# Minibinder variants against a PqqD family protein from Clostridiaceae

Target, the PqqD family protein: MFNNSKKQENFLLYIPVKNHKTFEEKNNRVYLIFHHDKLAERIARKLFKKPAITDIELDELGSEVWRLIDGNKNILQIIEKMKEKFGQKCEPINERLILFIRYLNKRNWINFKKSI

Starting binder: NSEEEKEEALEEVIEILQFKALFDPDLREEYPDPKKFKNFSPETILKILKKFAPGAYEFYKKFL

In silico complex, binder last:
Amino acid sequence: MFNNSKKQENFLLYIPVKNHKTFEEKNNRVYLIFHHDKLAERIARKLFKKPAITDIELDELGSEVWRLIDGNKNILQIIEKMKEKFGQKCEPINERLILFIRYLNKRNWINFKKSI
Amino acid sequence: NSEEEKEEALEEVIEILQFKALFDPDLREEYPDPKKFKNFSPETILKILKKFAPGAYEFYKKFL
Repeated sequence: MFNNSKKQENFLLYIPVKNHKTFEEKNNRVYLIFHHDKLAERIARKLFKKPAITDIELDELGSEVWRLIDGNKNILQIIEKMKEKFGQKCEPINERLILFIRYLNKRNWINFKKSI
Repeated sequence: NSEEEKEEALEEVIEILQFKALFDPDLREEYPDPKKFKNFSPETILKILKKFAPGAYEFYKKFL
């Protein structure tokens, strides 16, 4: 990820796309599945038989962002949809959404389409 | 060793709290500066996890 401010402006035009089998939805809330991969390798030598994972429950706003990641909207379009639905409740949305999307990408919950 | 594993588990659950704090309004109200999670004691982190991230709480407990 580039930290250049010109590259950050271009980042809003990226189109996020969900990776497979990394979430579940229940009770109108999204749960992301966090894999503790580094620790899982070390603790597998002990008596653990399953991968070390953690469910991360997203709140109402985070759950809606996740639903808007459909492979068809760039980040700017997601921001505008959030403003339309939640108004002031989601502000300051630009900074928060950028950090949220970057973290989703860091943990491979999403990737990005190549855009023209 | 188990102390290194505990340290790494703590780092990962703090990362999860910082991520949740981007949108979670109750977490942000109680802890307005998520960067400060790194400065809290493991005991304080455990309390926060129990309230705001139960899955991470159950994971971290395994190392205690």

All structures and outcomes here were predicted rather than measured, and real binding may differ.

## Contacts near target Asp55 and His36

The first step, G55S, replaced a glycine in binder helix 5 that only grazed target Thr54 and Asp55. Carrying G55S, the binder was predicted to bind better than the starting design, and the replacement was kept. The serine rested against target Asp55 and hydrogen-bonded to its backbone, probably anchoring helix 5 where glycine had no side chain to offer.

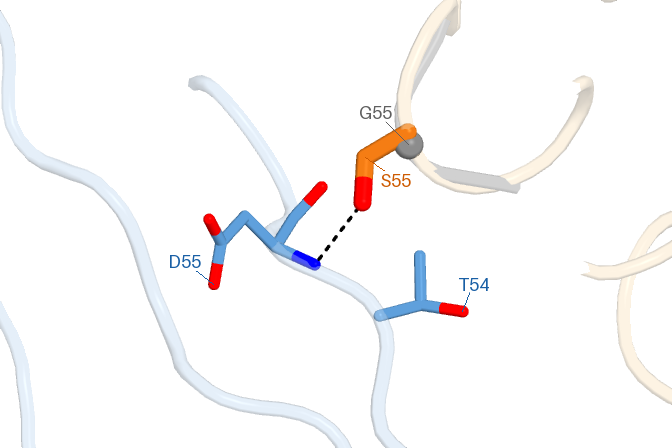
G55S beside target Thr54 and Asp55, with the old residue in gray, the new one in orange and target residues in blue. Here and below, any dashes link polar atoms that lie close in one sampled model; the text counts only contacts that most of the models share.

E12Y/I16H altered binder helix 1, where Glu12 had touched target Phe34 and hydrogen-bonded to His36, and Ile16 had lain against target Phe34, Thr54 and Ile56. The modelled grip was thereby greatly loosened, and the pair was dropped. The binder could not be placed reliably on the target. The two rings may have crowded this surface, but their effects could not be separated.

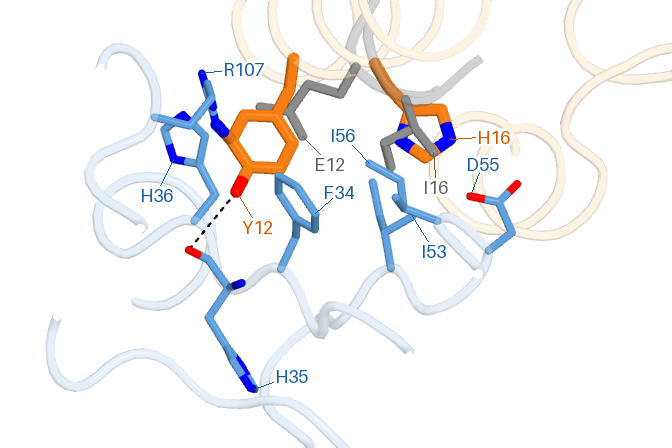
E12Y/I16H with target Phe34, His36 and Ile56.

## The nonpolar pocket and the helix bearing target Arg42

F19M replaced a binder ring seated among target Leu32, Ile56, Leu58, Phe100, Tyr103 and Leu104. Predicted binding by this variant trailed that of the best design so far, so phenylalanine stayed. Methionine reached target Trp109 but lost Ile56 and Leu58, suggesting that a slender, flexible chain filled the pocket less completely.

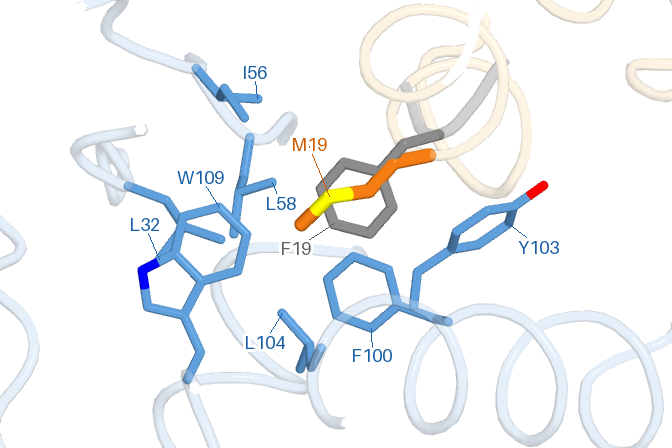
F19M among target Ile56, Leu58, Phe100 and Trp109.

E4Y/E5R replaced two binder glutamates: Glu4 had formed a salt bridge with target Arg42, while Glu5 had formed one with target Lys46 and touched Leu39. As long as this pair was included, the binder was expected to underperform the best design so far, and it was set aside. The tyrosine hardly met target Arg42, and the arginine lay against target Ile43. Both salt bridges were gone, a plausible cost beside this positively charged helix.

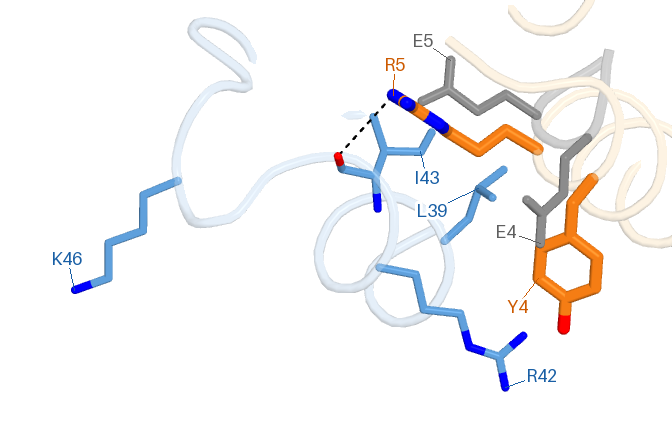
E4Y/E5R facing target Leu39, Arg42, Ile43 and Lys46.

## The middle of binder helix 1

V13A shortened a binder residue that had no consistent contact with the target. Compared with the best design so far, it produced tighter computed binding and was carried forward with G55S. Alanine also stayed clear of the target. Elsewhere, binder Tyr60 gained a hydrogen bond to target His36, while salt bridges to target Arg42 and Arg107 disappeared. Alanine suits helices better than valine and may have let the binder settle differently, though the contacts did not establish a cause.

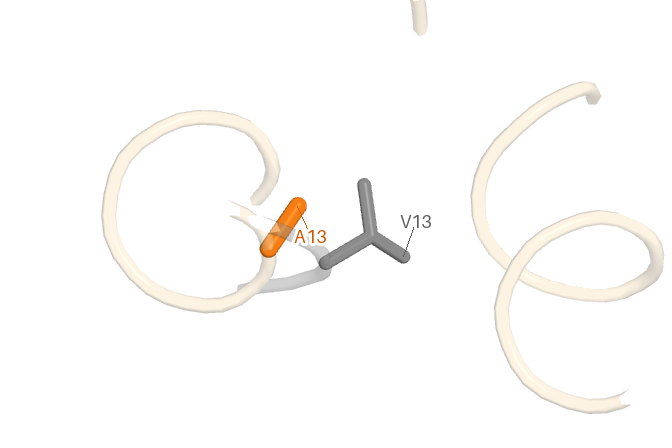
V13A, with no target residue near enough to be drawn.

I16V removed one carbon from binder Ile16, which by then touched target Phe34 and Ile56. Carrying I16V, the binder was predicted to bind far worse than the best design so far, and isoleucine was retained. Valine still met target Ile56 but not Phe34, and binder Glu12 and Glu15 lost their packing against target Phe34 and Tyr103, respectively. This nonpolar patch apparently needed the longer reach of isoleucine.

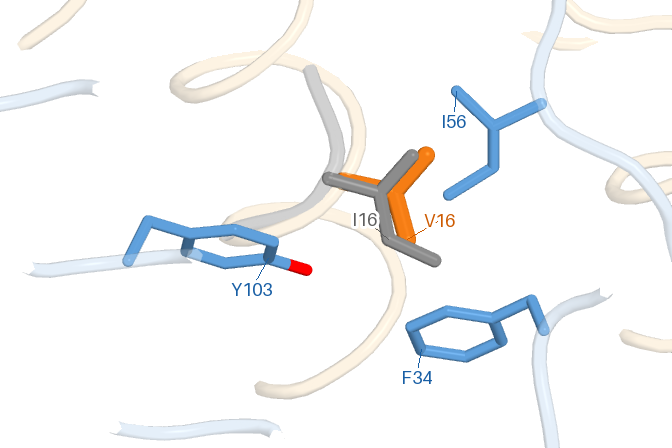
I16V near target Phe34, Ile56 and Tyr103.

## The pockets around target Phe100 and the face of binder helix 5

The binder was next altered by F23Y/A56E. Its Phe23 had nestled among target Leu61, Gly62, Val65, Ile93, Arg96 and Phe100, while its Ala56 had just brushed target Thr54. The predicted grip became much looser, and neither replacement was kept. No dependable bound arrangement emerged. Burying a hydroxyl in a largely nonpolar pocket could have been costly, but so could the added charge on helix 5.

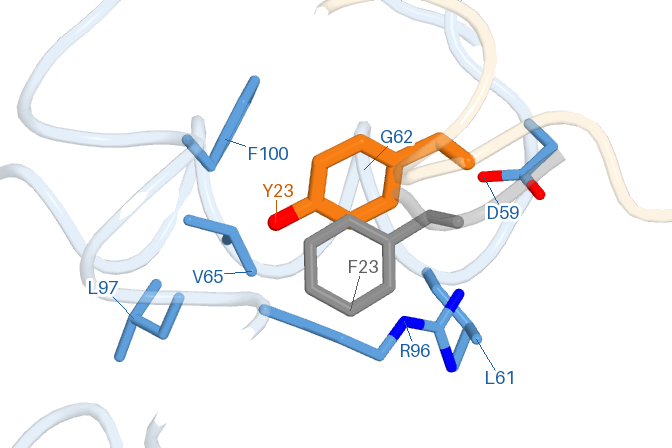
F23Y among target Leu61, Val65, Arg96 and Phe100.

F19I/Y60F changed both the pocket-filling binder Phe19 and binder Tyr60, the hydrogen-bond partner of target His36. Modelled binding fell far behind that of the best design so far, and the pair was discarded. Isoleucine touched only target Phe100 and Trp109, and the new phenylalanine met target His36 without a hydrogen bond. An underfilled pocket and the missing bond may both have contributed.

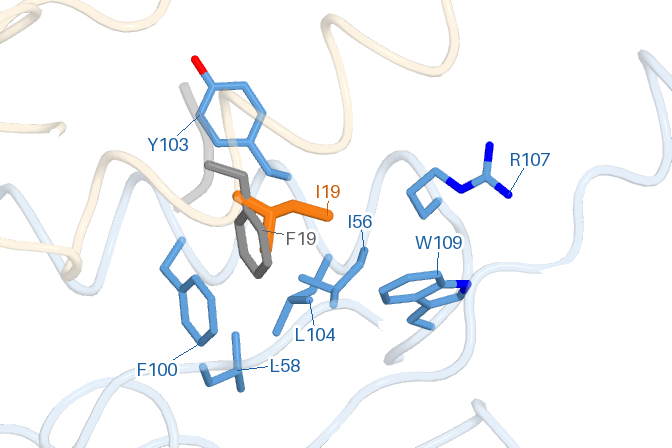
F19I with target Leu58, Phe100, Tyr103 and Trp109.

## The periphery and the patch at target His36

P34S/K62E replaced binder Pro34, in helix 3 and without a lasting target contact, and binder Lys62, in helix 5 against target Leu47. With this pair included, the binder was expected to outbind the best design so far, so both joined G55S and V13A. Neither new residue held a steady contact with the target, leaving the gain unexplained. A more negative binder might suit the nearby basic target helix, or serine might ease the fold, but neither replacement was tested alone.

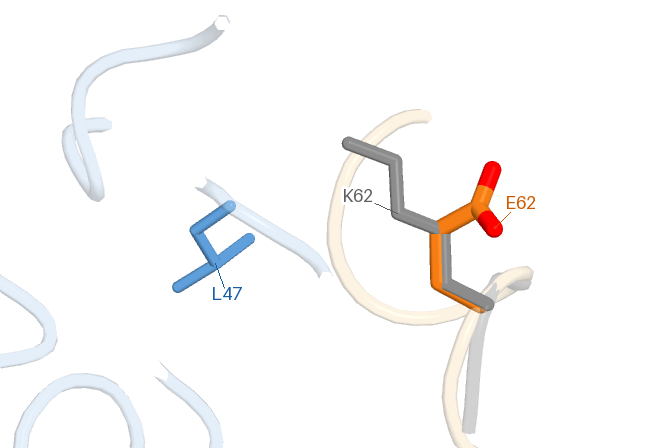
K62E beside target Leu47.

E12V replaced the binder glutamate that lay against target Phe34 and Leu39 and hydrogen-bonded to His36. Relative to the best design so far, it produced much looser predicted binding and was rejected. Valine kept only the contact with target Phe34. The position seemed to need both length and a well-placed hydrogen-bonding group, in keeping with the earlier result for E12Y/I16H.

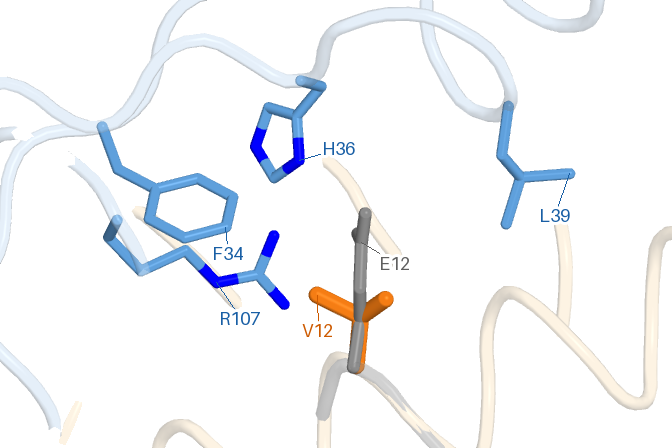
E12V near target Phe34, His36 and Leu39.

## In and around the pockets at the end of binder helix 1

L22Y enlarged binder Leu22, which touched target Leu99 and Phe100 and hydrogen-bonded through its own backbone to target Arg96. Carrying L22Y, the binder was predicted to bind much like the best design so far, and leucine stayed. Tyrosine made the same contacts, suggesting that the site had room for a ring but little use for it.

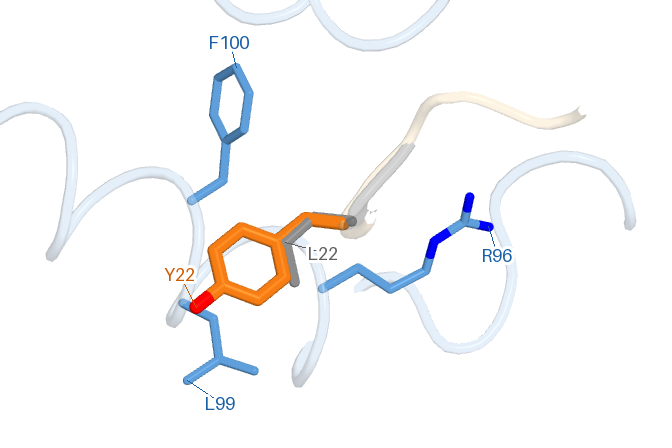
L22Y alongside target Arg96, Leu99 and Phe100.

F19Y/F63K altered binder Phe19, whose pocket contacts now included target Trp109, and binder Phe63, which rested on target Ile43. The computed grip was sharply weakened, and both phenylalanines were retained. The binder's position on the target was too uncertain to assign contacts. Each replacement brought a polar group to a nonpolar contact, so either or both could have been responsible.

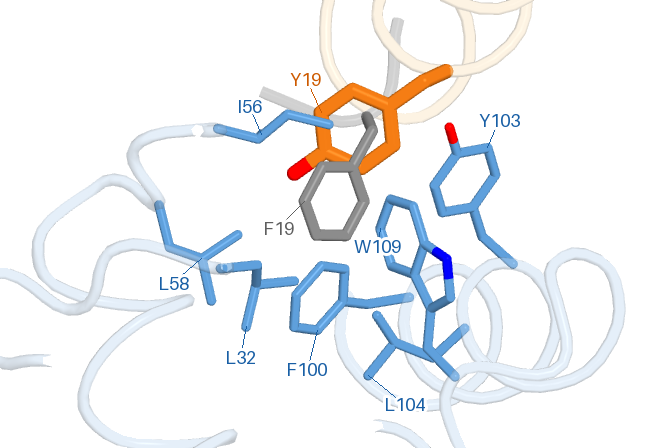
F19Y among target Leu32, Phe100, Leu104 and Trp109.

D24L replaced an aspartate in the binder loop after helix 1, in marginal contact with target Asp59. Predicted binding by this variant lagged far behind that of the best design so far, and it was abandoned. Leucine made equally little contact, while binder Pro25 lost its hold on target Asp59. The aspartate may have shaped the turn between helices, a common role for this residue.

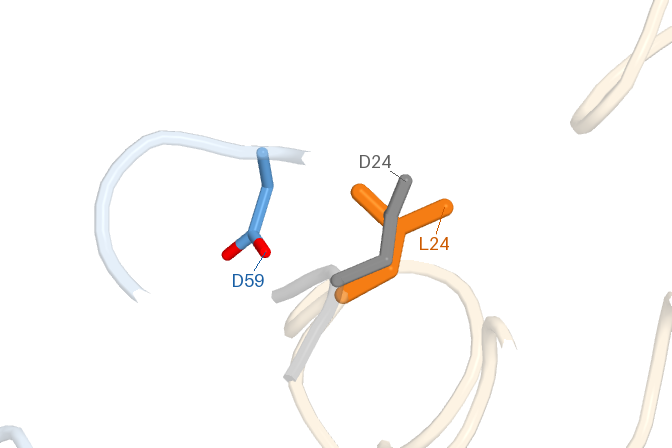
D24L beside target Asp59.

F23D put an acid in place of the binder ring surrounded by target Leu61, Val65, Ile93, Phe100 and their neighbors. As long as F23D was included, the binder was expected to fall far short of the best design so far, so the ring stayed. Aspartate touched target Leu58 and Asp59 and hydrogen-bonded to the backbone of Asp59 and Gly62, but made none of the ring's contacts. The new bonds apparently could not repay the loss of buried nonpolar surface.

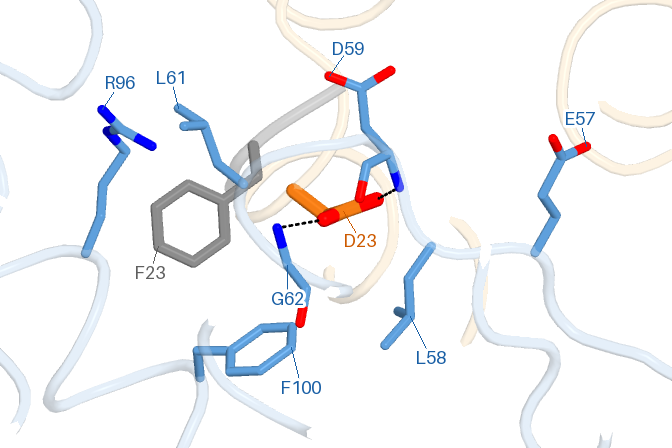
F23D with target Leu58, Asp59, Gly62 and Phe100.

## The flanks at target Leu39 and Asp59

E8L replaced binder Glu8, which touched target Leu39 and formed a salt bridge with Arg42. Compared with the best design so far, it produced roughly equivalent modelled binding and was not adopted. Leucine lay against target Lys38, Leu39 and Arg42, so added packing may have offset the lost salt bridge.

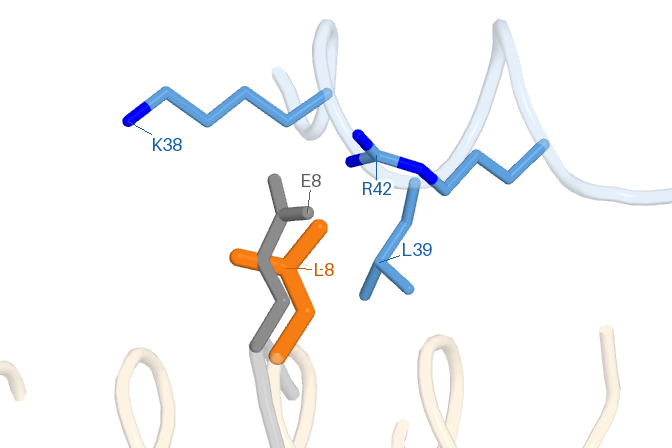
E8L facing target Lys38, Leu39 and Arg42.

A9E/F59E changed binder Ala9, which scarcely reached target Leu39, and binder Phe59, which sat against target His36, Leu39, Ala52 and Thr54. Carrying both, the binder was predicted to bind far worse than the best design so far, and they were dropped. No trustworthy model of the complex resulted. Losing the ring and placing charges beside target Leu39 were both plausible causes.

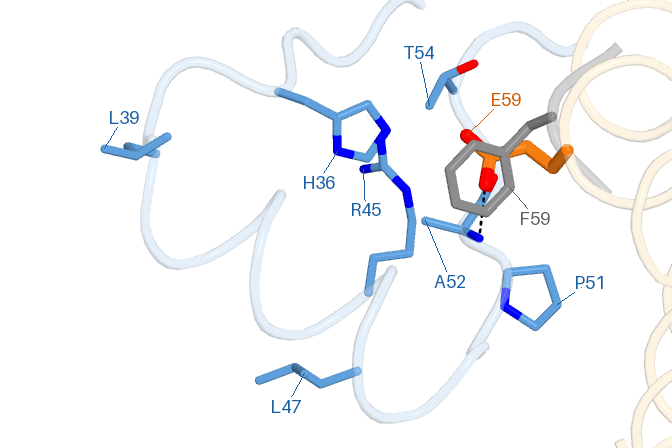
F59E near target His36, Leu39, Ala52 and Thr54.

P25H altered the proline in binder helix 2 that leaned on target Asp59. The predicted grip stayed about as it was, and proline was kept. Histidine hydrogen-bonded to target Asp59 through its own backbone, suggesting that this edge did not depend on the proline ring.

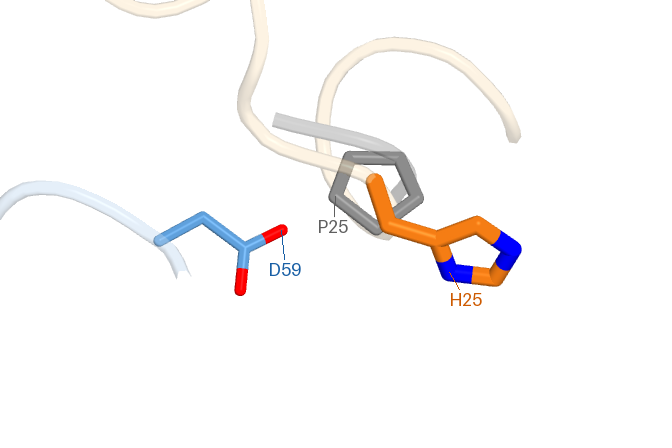
P25H beside target Asp59.

## The whole interface

The best design overall carried V13A/P34S/G55S/K62E and was predicted to bind far better than the starting design.

Final binder: NSEEEKEEALEEAIEILQFKALFDPDLREEYPDSKKFKNFSPETILKILKKFAPSAYEFYKEFL

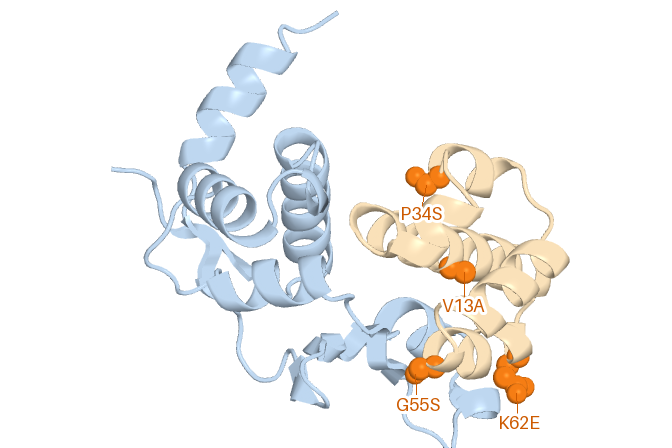
The final complex, with the target in pale blue, the binder in pale orange and side chains that differ from the start as orange spheres.

The predictions favored a nonpolar core on binder helix 1: Phe19 in the pocket lined by target Leu32, Leu58 and Tyr103, Phe23 against target Leu61, Val65 and Ile93, and Ile16 spanning target Phe34 and Ile56. Methionine, aspartate and valine at those respective positions each weakened predicted binding. Binder Phe59 and Phe63 extended the nonpolar surface, although they were replaced only in pairs with other residues.

Around that core, the predictions favored hydrogen bonds from binder Glu12, and possibly Tyr60, to target His36, and from binder Ser55 to the backbone of target Asp55. They also favored keeping the binder's Glu4/Glu5 pair near the basic target helix, along with Ala13, Asp24 and the Ser34/Glu62 pair, which made little direct contact. Binder positions 8, 22 and 25 tolerated the replacements tried. The changes to avoid were those that shrank the core side chains or removed hydrogen bonds to target His36 and, on the less certain evidence of paired replacements, those that added even a hydroxyl inside the nonpolar pockets.